Biochemist: The target is a histidine phosphatase family protein from Parenemella sanctibonifatiensis, and the design is a 67-residue minibinder.

Target sequence: MPLDGNAAGASRVVASRTSSWRYAVKRQRQLWLLRHAEAAQPAARDLDRPLTERGQRQAAQLGETLAASNVLVDLVLCSPARRTRETLAGLTLAPEPEVRIVGGIYEAGVDTLHELVREIDETATTVLMVGHAPGIPGLLHALADADSTTRLAPVAHHYPPATAVRLVSPLRWQQWDQAYLSQVQLPQA

Starting design: SNISLTPFRDAQGRQMIRVRVDEKVLDVDVDDEESLQKFLKANRALPDPADRREVMDRFLEVLNGLP

This is the structural model for those sequences.
Amino acid sequence: MPLDGNAAGASRVVASRTSSWRYAVKRQRQLWLLRHAEAAQPAARDLDRPLTERGQRQAAQLGETLAASNVLVDLVLCSPARRTRETLAGLTLAPEPEVRIVGGIYEAGVDTLHELVREIDETATTVLMVGHAPGIPGLLHALADADSTTRLAPVAHHYPPATAVRLVSPLRWQQWDQAYLSQVQLPQA
Amino acid sequence: SNISLTPFRDAQGRQMIRVRVDEKVLDVDVDDEESLQKFLKANRALPDPADRREVMDRFLEVLNGLP
Repeated sequence: MPLDGNAAGASRVVASRTSSWRYAVKRQRQLWLLRHAEAAQPAARDLDRPLTERGQRQAAQLGETLAASNVLVDLVLCSPARRTRETLAGLTLAPEPEVRIVGGIYEAGVDTLHELVREIDETATTVLMVGHAPGIPGLLHALADADSTTRLAPVAHHYPPATAVRLVSPLRWQQWDQAYLSQVQLPQA
Repeated sequence: SNISLTPFRDAQGRQMIRVRVDEKVLDVDVDDEESLQKFLKANRALPDPADRREVMDRFLEVLNGLP
């Protein structure tokens, strides 16, 4: 370990980036893909569609499930739409992750979403993307490896609002081409 | 199939996981991308899909527990 030169005026930024609490326990990357929860009927502006009461319950229940499973999100990539932001808020993630509102997720095609994944800062290890159909289901199908077929079955033809899936890989984000689908979380509400 | 995954440090101090499926053994350097890619390719080549999933589940579990 860097006992030799790290204390010798290495910038606080460098020491902070290599702190043991951020590095020592994580060699796998997890990507959670979440379709926003149920949203109200189309409004005058699509971006302003809010969650329904059922959508709010869906988000809260998903948040409880993630907390019970000790899922610790460190970075969120969220579409600017109200329904994705309200879904994120309803999860009540703790400790609070870094959140980036990414315009490119709104109505994005699969290739755009895939490139966003490959551009994730390599220091992030558990990342949540909150977006829309068909982009989110399309990204799942593009990334899921050949052994994901059994776990894909519940979402192969329908990806309901508030559905979250977990893709995992030991590879760096920049190398993400295929990943292992380890969990599918359908809405309970 | 008979599956075991065992973490160890090699003679050079590299963090390894030994993946055994029946008589086949692969030692994976978890900090080396080429070694990880070789593991992923080897796992995709296993004939039984249930074995491929078990190996992946256990590999990721072992990896997450390493110091």

How does it sit?

Structural biologist: All structures and binding verdicts here come from computation, not experiment. The binder's first helix lays Leu36, Gln37 and Leu40 against the target loop around Pro170 and Leu171. Its second helix runs past the target's Asp147, Arg151, Tyr180, Val168 and Gln28, while binder loops meet the target's Arg27.

Biochemist: What does P67F do? The binder's Pro67 makes a backbone hydrogen bond to the target's Arg27.

Structural biologist: The variant is predicted to bind more weakly, so the starting design remains the running best. Phe67 touches the target's Val25, Lys26 and Arg27, but apparently that does not repay the lost hydrogen bond.

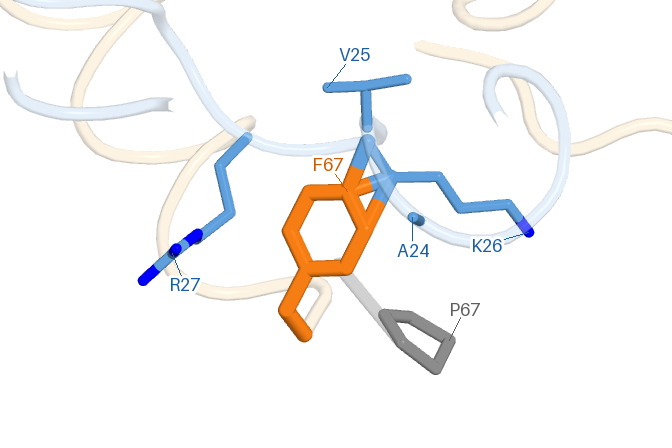
P67F beside Ala24, Val25, Lys26 and Arg27, with the old side chain gray, the new one orange and target residues blue. Here and below, any dashes link polar atoms that lie close in one sampled model; a bond that most other predictions lack is treated as absent in the text.

Biochemist: And E33Q+Q37K? The binder's Glu33 rests against the target's Gln175, and Gln37 against Leu171.

Structural biologist: The modelled interaction gets stronger, making this the running best. Both new residues touch Leu171. Gln33 also hydrogen-bonds to the backbone of the target's Arg172, and Lys37 to Gln175. These bonds plausibly anchor the helix, though neither mutation can claim the gain alone.

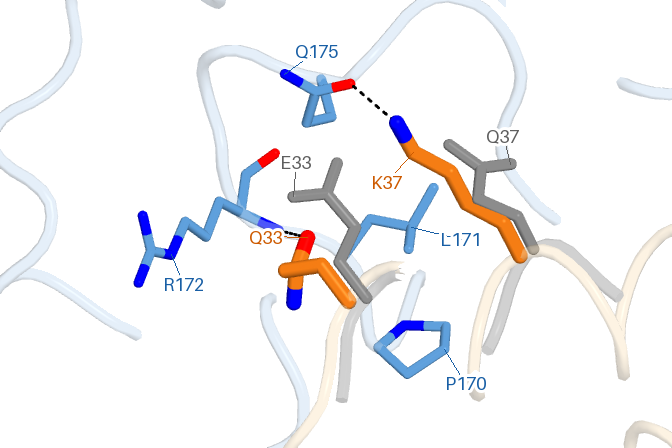
E33Q+Q37K with the target's Pro170, Leu171, Arg172 and Gln175.

Biochemist: What about L60F? The binder's Leu60 contacts the target's Gln28, Val168 and Tyr180.

Structural biologist: It outperforms the running best in silico and is carried forward. Phe60 keeps those partners and adds Ser169 and Pro170, although the binder's Leu63 lets go of Pro170. The broad ring probably fills this patch more fully.

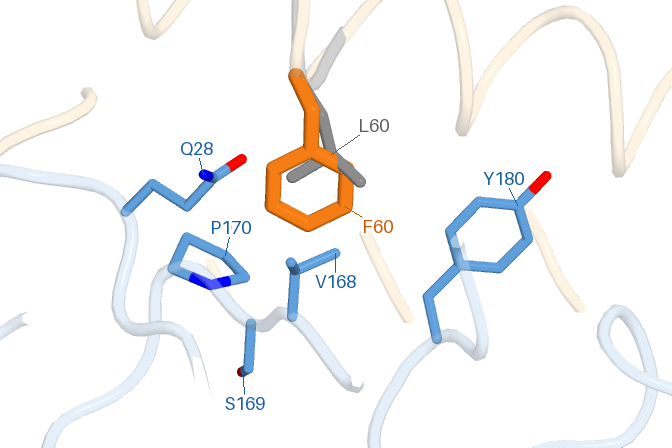
L60F, with the old binder overlaid on the new pose, among the target's Gln28, Val168, Ser169, Pro170 and Tyr180.

Biochemist: And L63F, where the binder's leucine now touches the target's Arg27 and Gln28?

Structural biologist: That is inferior by the score. Phe63 reaches Pro170 as well, but the binder's Val30 loses Arg27. The extra bulk may disturb neighboring packing.

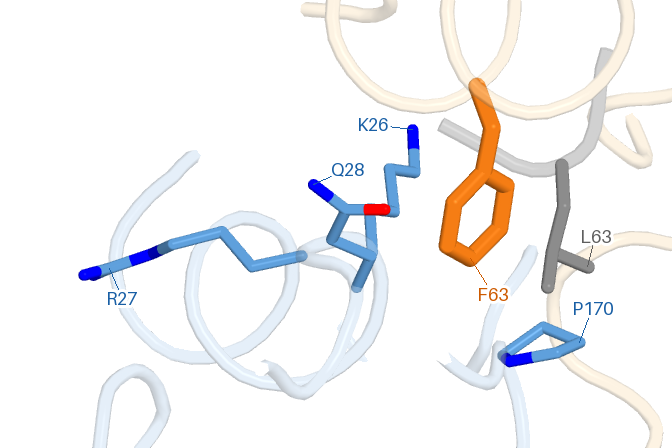
L63F near the target's Lys26, Arg27, Gln28 and Pro170.

Biochemist: F60Y adds a hydroxyl to the ring lying against the target's Gln28, Val168, Ser169, Pro170 and Tyr180. What happens?

Structural biologist: It is expected to be a far weaker binder. Tyr60 keeps every partner and even hydrogen-bonds to the backbone of Val168 and Ser169, so the contacts do not explain the drop. Perhaps stripping water from the hydroxyl costs more than those bonds return.

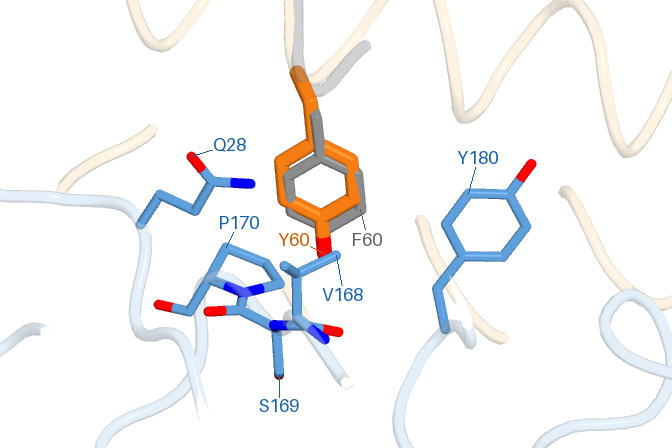
F60Y among the target's Gln28, Val168, Ser169, Pro170 and Tyr180.

Biochemist: What about A11E? The binder's Ala11 sits in a loop with no lasting target contact.

Structural biologist: Predicted binding is essentially unchanged, and alanine stays. Glu11 finds no steady partner either, so its charge presumably matters little.

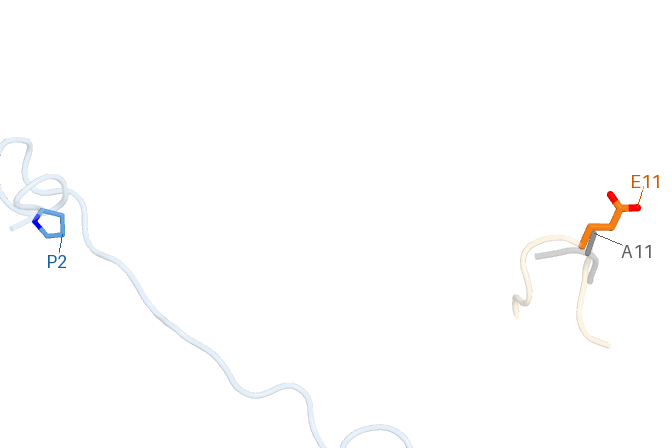
A11E shown with the target's Pro2.

Biochemist: And L40K+R52M? The binder's Leu40 leans on the target's Pro170 and Leu171, while Arg52 forms a salt bridge with Asp147.

Structural biologist: The modelled interaction gets much weaker, and the pose shifts. Lys40 pairs with the target's Asp145, Met52 has no stable contact, and the binder's Gln33 loses Arg172. Its Arg9 also approaches the like-charged Arg27. Losing a hydrophobic anchor and a salt bridge together may unseat the binder.

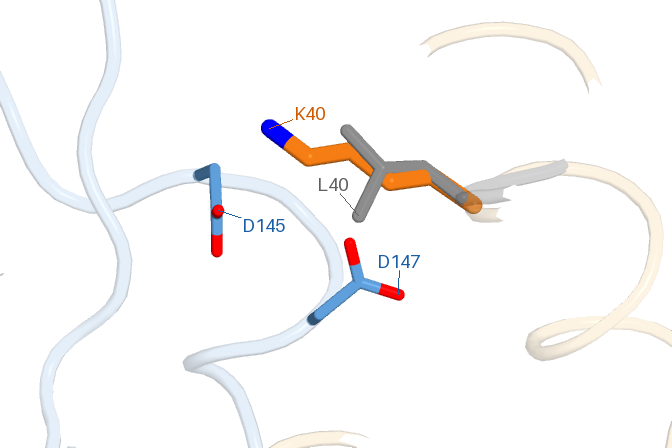
L40K, with the old binder overlaid on the new pose, near the target's Asp145 and Asp147.

Biochemist: What of F59W+F60L? Both binder phenylalanines touch the target's Pro170, and Phe60 also meets Gln28, Val168, Ser169 and Tyr180.

Structural biologist: The pair underperforms by a wide margin in silico. Trp59 only grazes Pro170, Leu60 reaches neither Ser169 nor Pro170, and the binder's Asn64 loses a hydrogen bond to Gln28. Poorer coverage of the proline is a likely cause. Leucine already trails phenylalanine at 60, so tryptophan's share is uncertain.

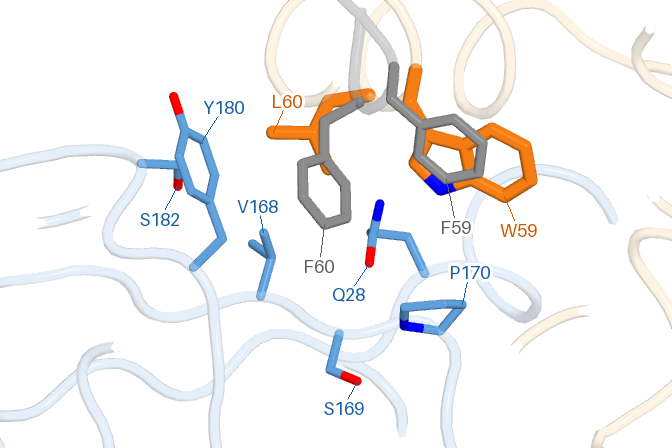
F59W+F60L with the target's Gln28, Val168, Ser169, Pro170 and Tyr180.

Biochemist: A11G removes the methyl group from the binder's noncontacting Ala11. How does it compare?

Structural biologist: It is about level by the score and is not kept. Gly11 also lacks a persistent contact, suggesting a tolerant position outside the interface.

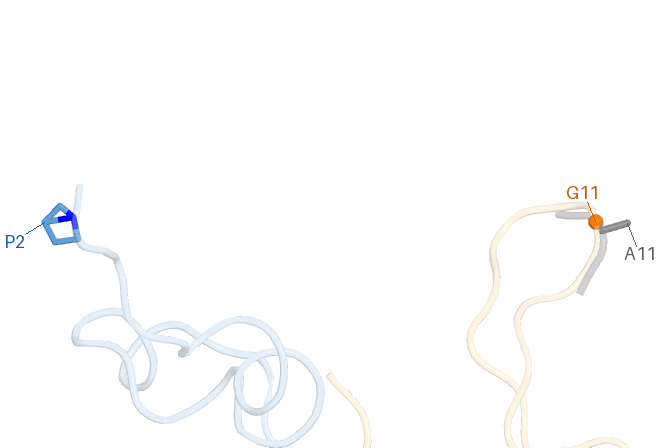
A11G shown with the target's Pro2.

Biochemist: And L40V, shortening the binder side chain that meets the target's Pro170 and Leu171?

Structural biologist: It is predicted to bind more weakly. Val40 just brushes Pro170, and the binder's Leu36 also loses Leu171. Despite a new hydrogen bond from the binder's Arg44 to the target's Gln178, leucine's reach seems to be missed.

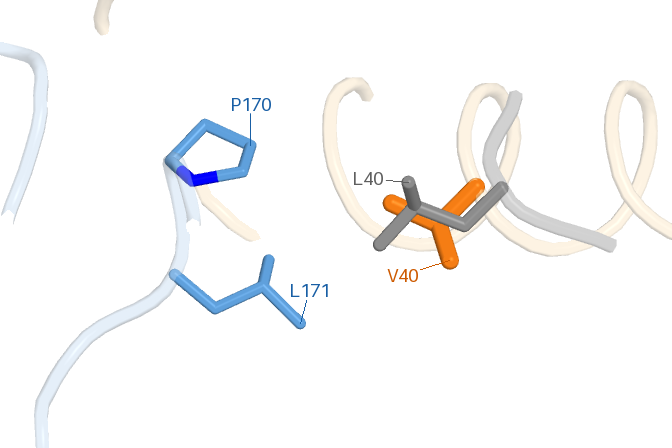
L40V beside the target's Pro170 and Leu171.

Biochemist: What about K37V+L66F? The binder's Lys37 touches the target's Leu171 and hydrogen-bonds to Gln175, while Leu66 lies against Arg27.

Structural biologist: This variant is far inferior by the score. Val37 retains only Leu171, Phe66 skims the target's Ala24 and Arg27, and the binder's Pro67 loses its backbone bond to Arg27. Either site could be responsible.

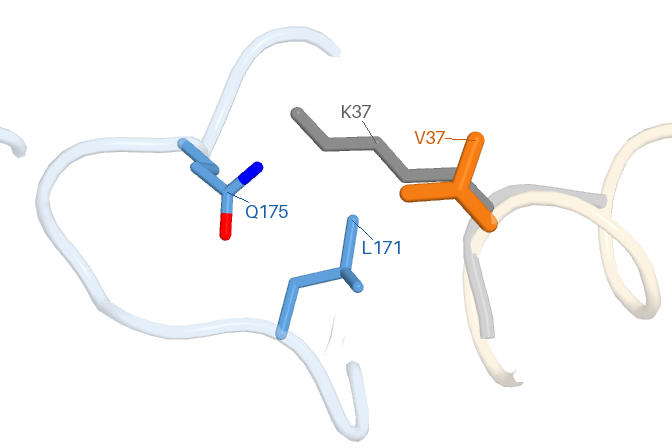
K37V beside the target's Leu171 and Gln175.

Biochemist: And R9G+R52N? The binder's Arg9 has no regular target contact, and Arg52 has its salt bridge to Asp147.

Structural biologist: The modelled interaction hardly changes, so the running best stands. Gly9 stays clear of the target, and Asn52 touches Asp147 without a salt bridge. That bridge looks dispensable, which hints that Lys40 matters in L40K+R52M, although methionine and asparagine need not behave alike.

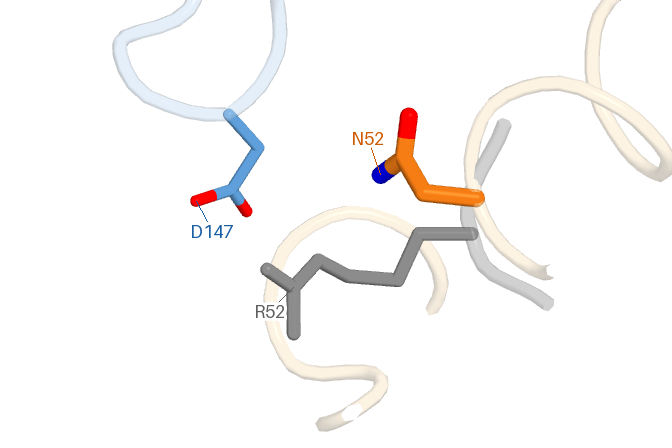
R52N beside the target's Asp147.

Biochemist: What does R53L do? In the running best, the binder's Arg53 rests against the target's Asp147.

Structural biologist: It is predicted to bind more tightly and becomes the running best. Leu53 contacts Asp147, Ser148, Arg151 and Tyr180, with a backbone hydrogen bond to Tyr180, though the binder's Asp57 packs less against that ring. Leucine probably nestles better here and removes a positive charge near Arg151.

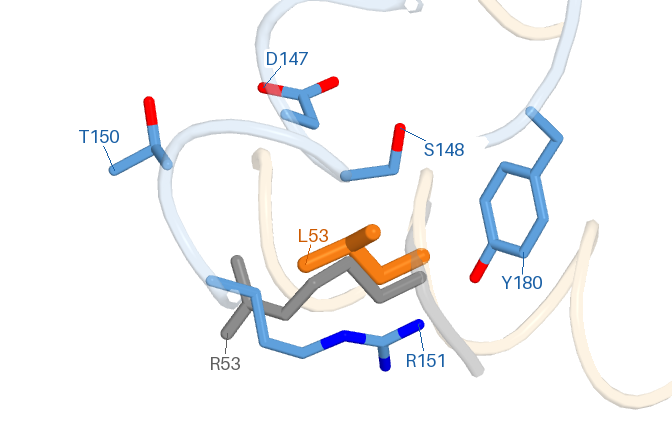
R53L among the target's Asp147, Ser148, Thr150, Arg151 and Tyr180.

Biochemist: And L53F, putting a ring where leucine meets the target's Asp147, Ser148, Arg151 and Tyr180?

Structural biologist: Expected binding is about the same, and leucine stays. Phe53 keeps the backbone bond but no longer packs against Tyr180. The binder's Asp57 regains that packing and its Pro49 reaches Asp147, so the changes may cancel.

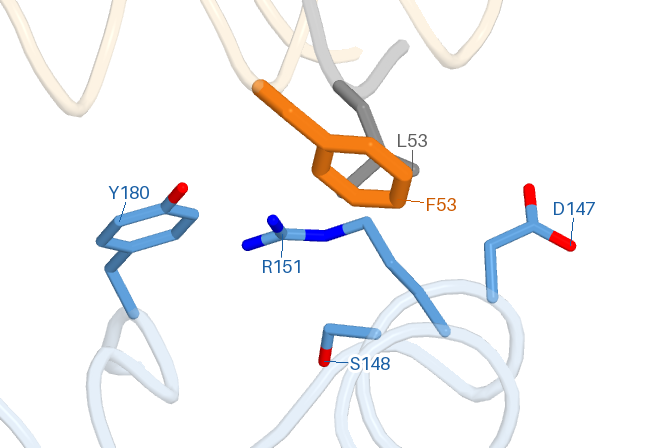
L53F among the target's Asp147, Ser148, Arg151 and Tyr180.

Biochemist: What about K37M? The binder's lysine spans the target's Leu171 and Gln175, hydrogen-bonding to the latter.

Structural biologist: It underperforms in silico. Met37 keeps Leu171 but loses Gln175, and farther away the binder's Leu53 loses Ser148 and Arg151. Methionine mimics lysine's long hydrocarbon stem, so the amino tip probably matters.

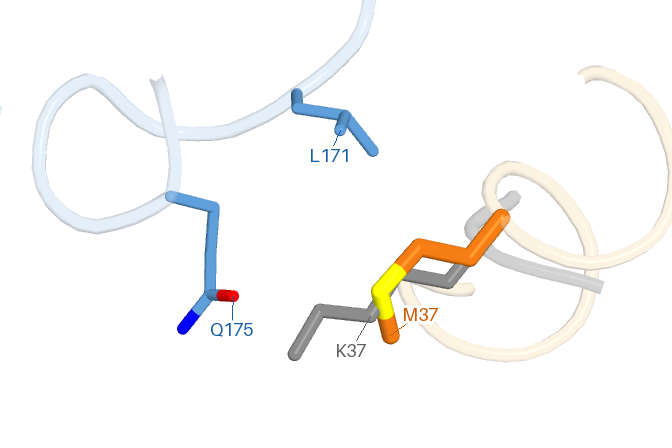
K37M beside the target's Leu171 and Gln175.

Biochemist: And K37E, reversing the charge of that same partner of Leu171 and Gln175?

Structural biologist: It is predicted to bind far more weakly. Glu37 shows the same losses as methionine, so contacts alone do not explain the larger drop. A shorter, acidic side chain may be a poorer neighbor for Leu171.

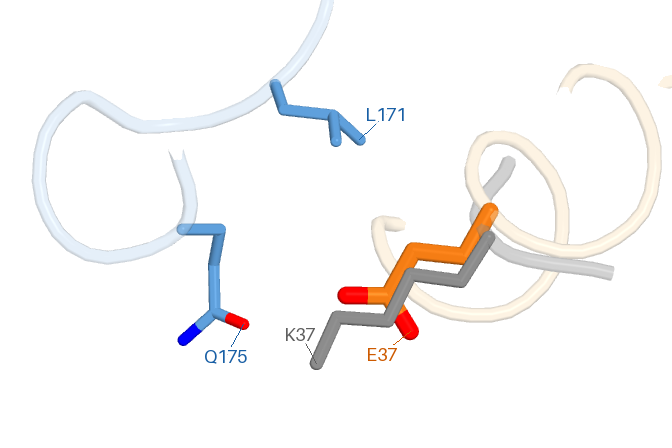
K37E beside the target's Leu171 and Gln175.

Biochemist: What of Q33I? The binder's Gln33 touches the target's Leu171 and Arg172 and hydrogen-bonds to the Arg172 backbone.

Structural biologist: The modelled interaction gets much weaker. Ile33 touches only Gln175, and the binder's Lys37 slips off Leu171. Isoleucine's side chain cannot hydrogen-bond, which likely loosens this end of the helix.

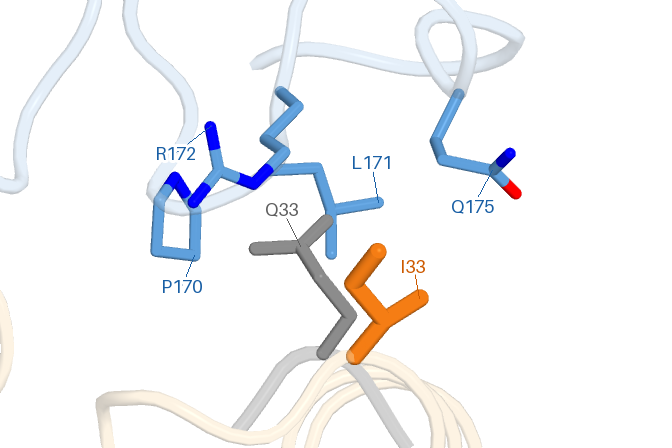
Q33I with the target's Pro170, Leu171, Arg172 and Gln175.

Biochemist: Which design is best overall?

Structural biologist: The one carrying E33Q+Q37K+R53L+L60F. It is far superior to the start by the score, and its interface is predicted with confidence.

Final design: SNISLTPFRDAQGRQMIRVRVDEKVLDVDVDDQESLKKFLKANRALPDPADRLEVMDRFFEVLNGLP

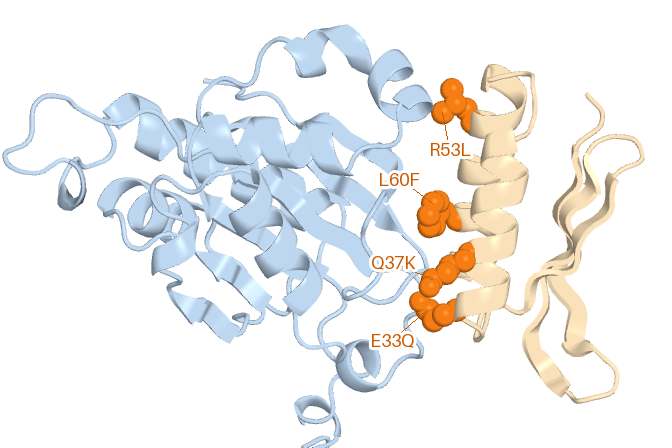
The whole final complex, with the target pale blue, the binder pale orange and side chains that differ from the start as orange spheres.

Biochemist: So what does this target want from a binder?

Structural biologist: The predictions favor hydrophobic coverage of the target's Val168, Pro170 and Leu171, with phenylalanine at binder position 60 and leucine at 40, supported by Leu36 and Phe59. Alongside, they favor hydrogen-bond donors: Gln33 for the target's Arg172 backbone and Lys37 for Gln175. Binder position 53 suits leucine or phenylalanine near the target's Arg151 and Tyr180, where the binder's Asp57 retains its salt bridge and hydrogen bond. Position 11 looks tolerant, as do 9 and 52 when changed together.

The predictions disfavor tyrosine at 60, phenylalanine at 63 or 67, valine at 40, isoleucine at 33, and methionine or especially glutamate at 37. Added contacts, even hydrogen bonds, do not guarantee tighter predicted binding.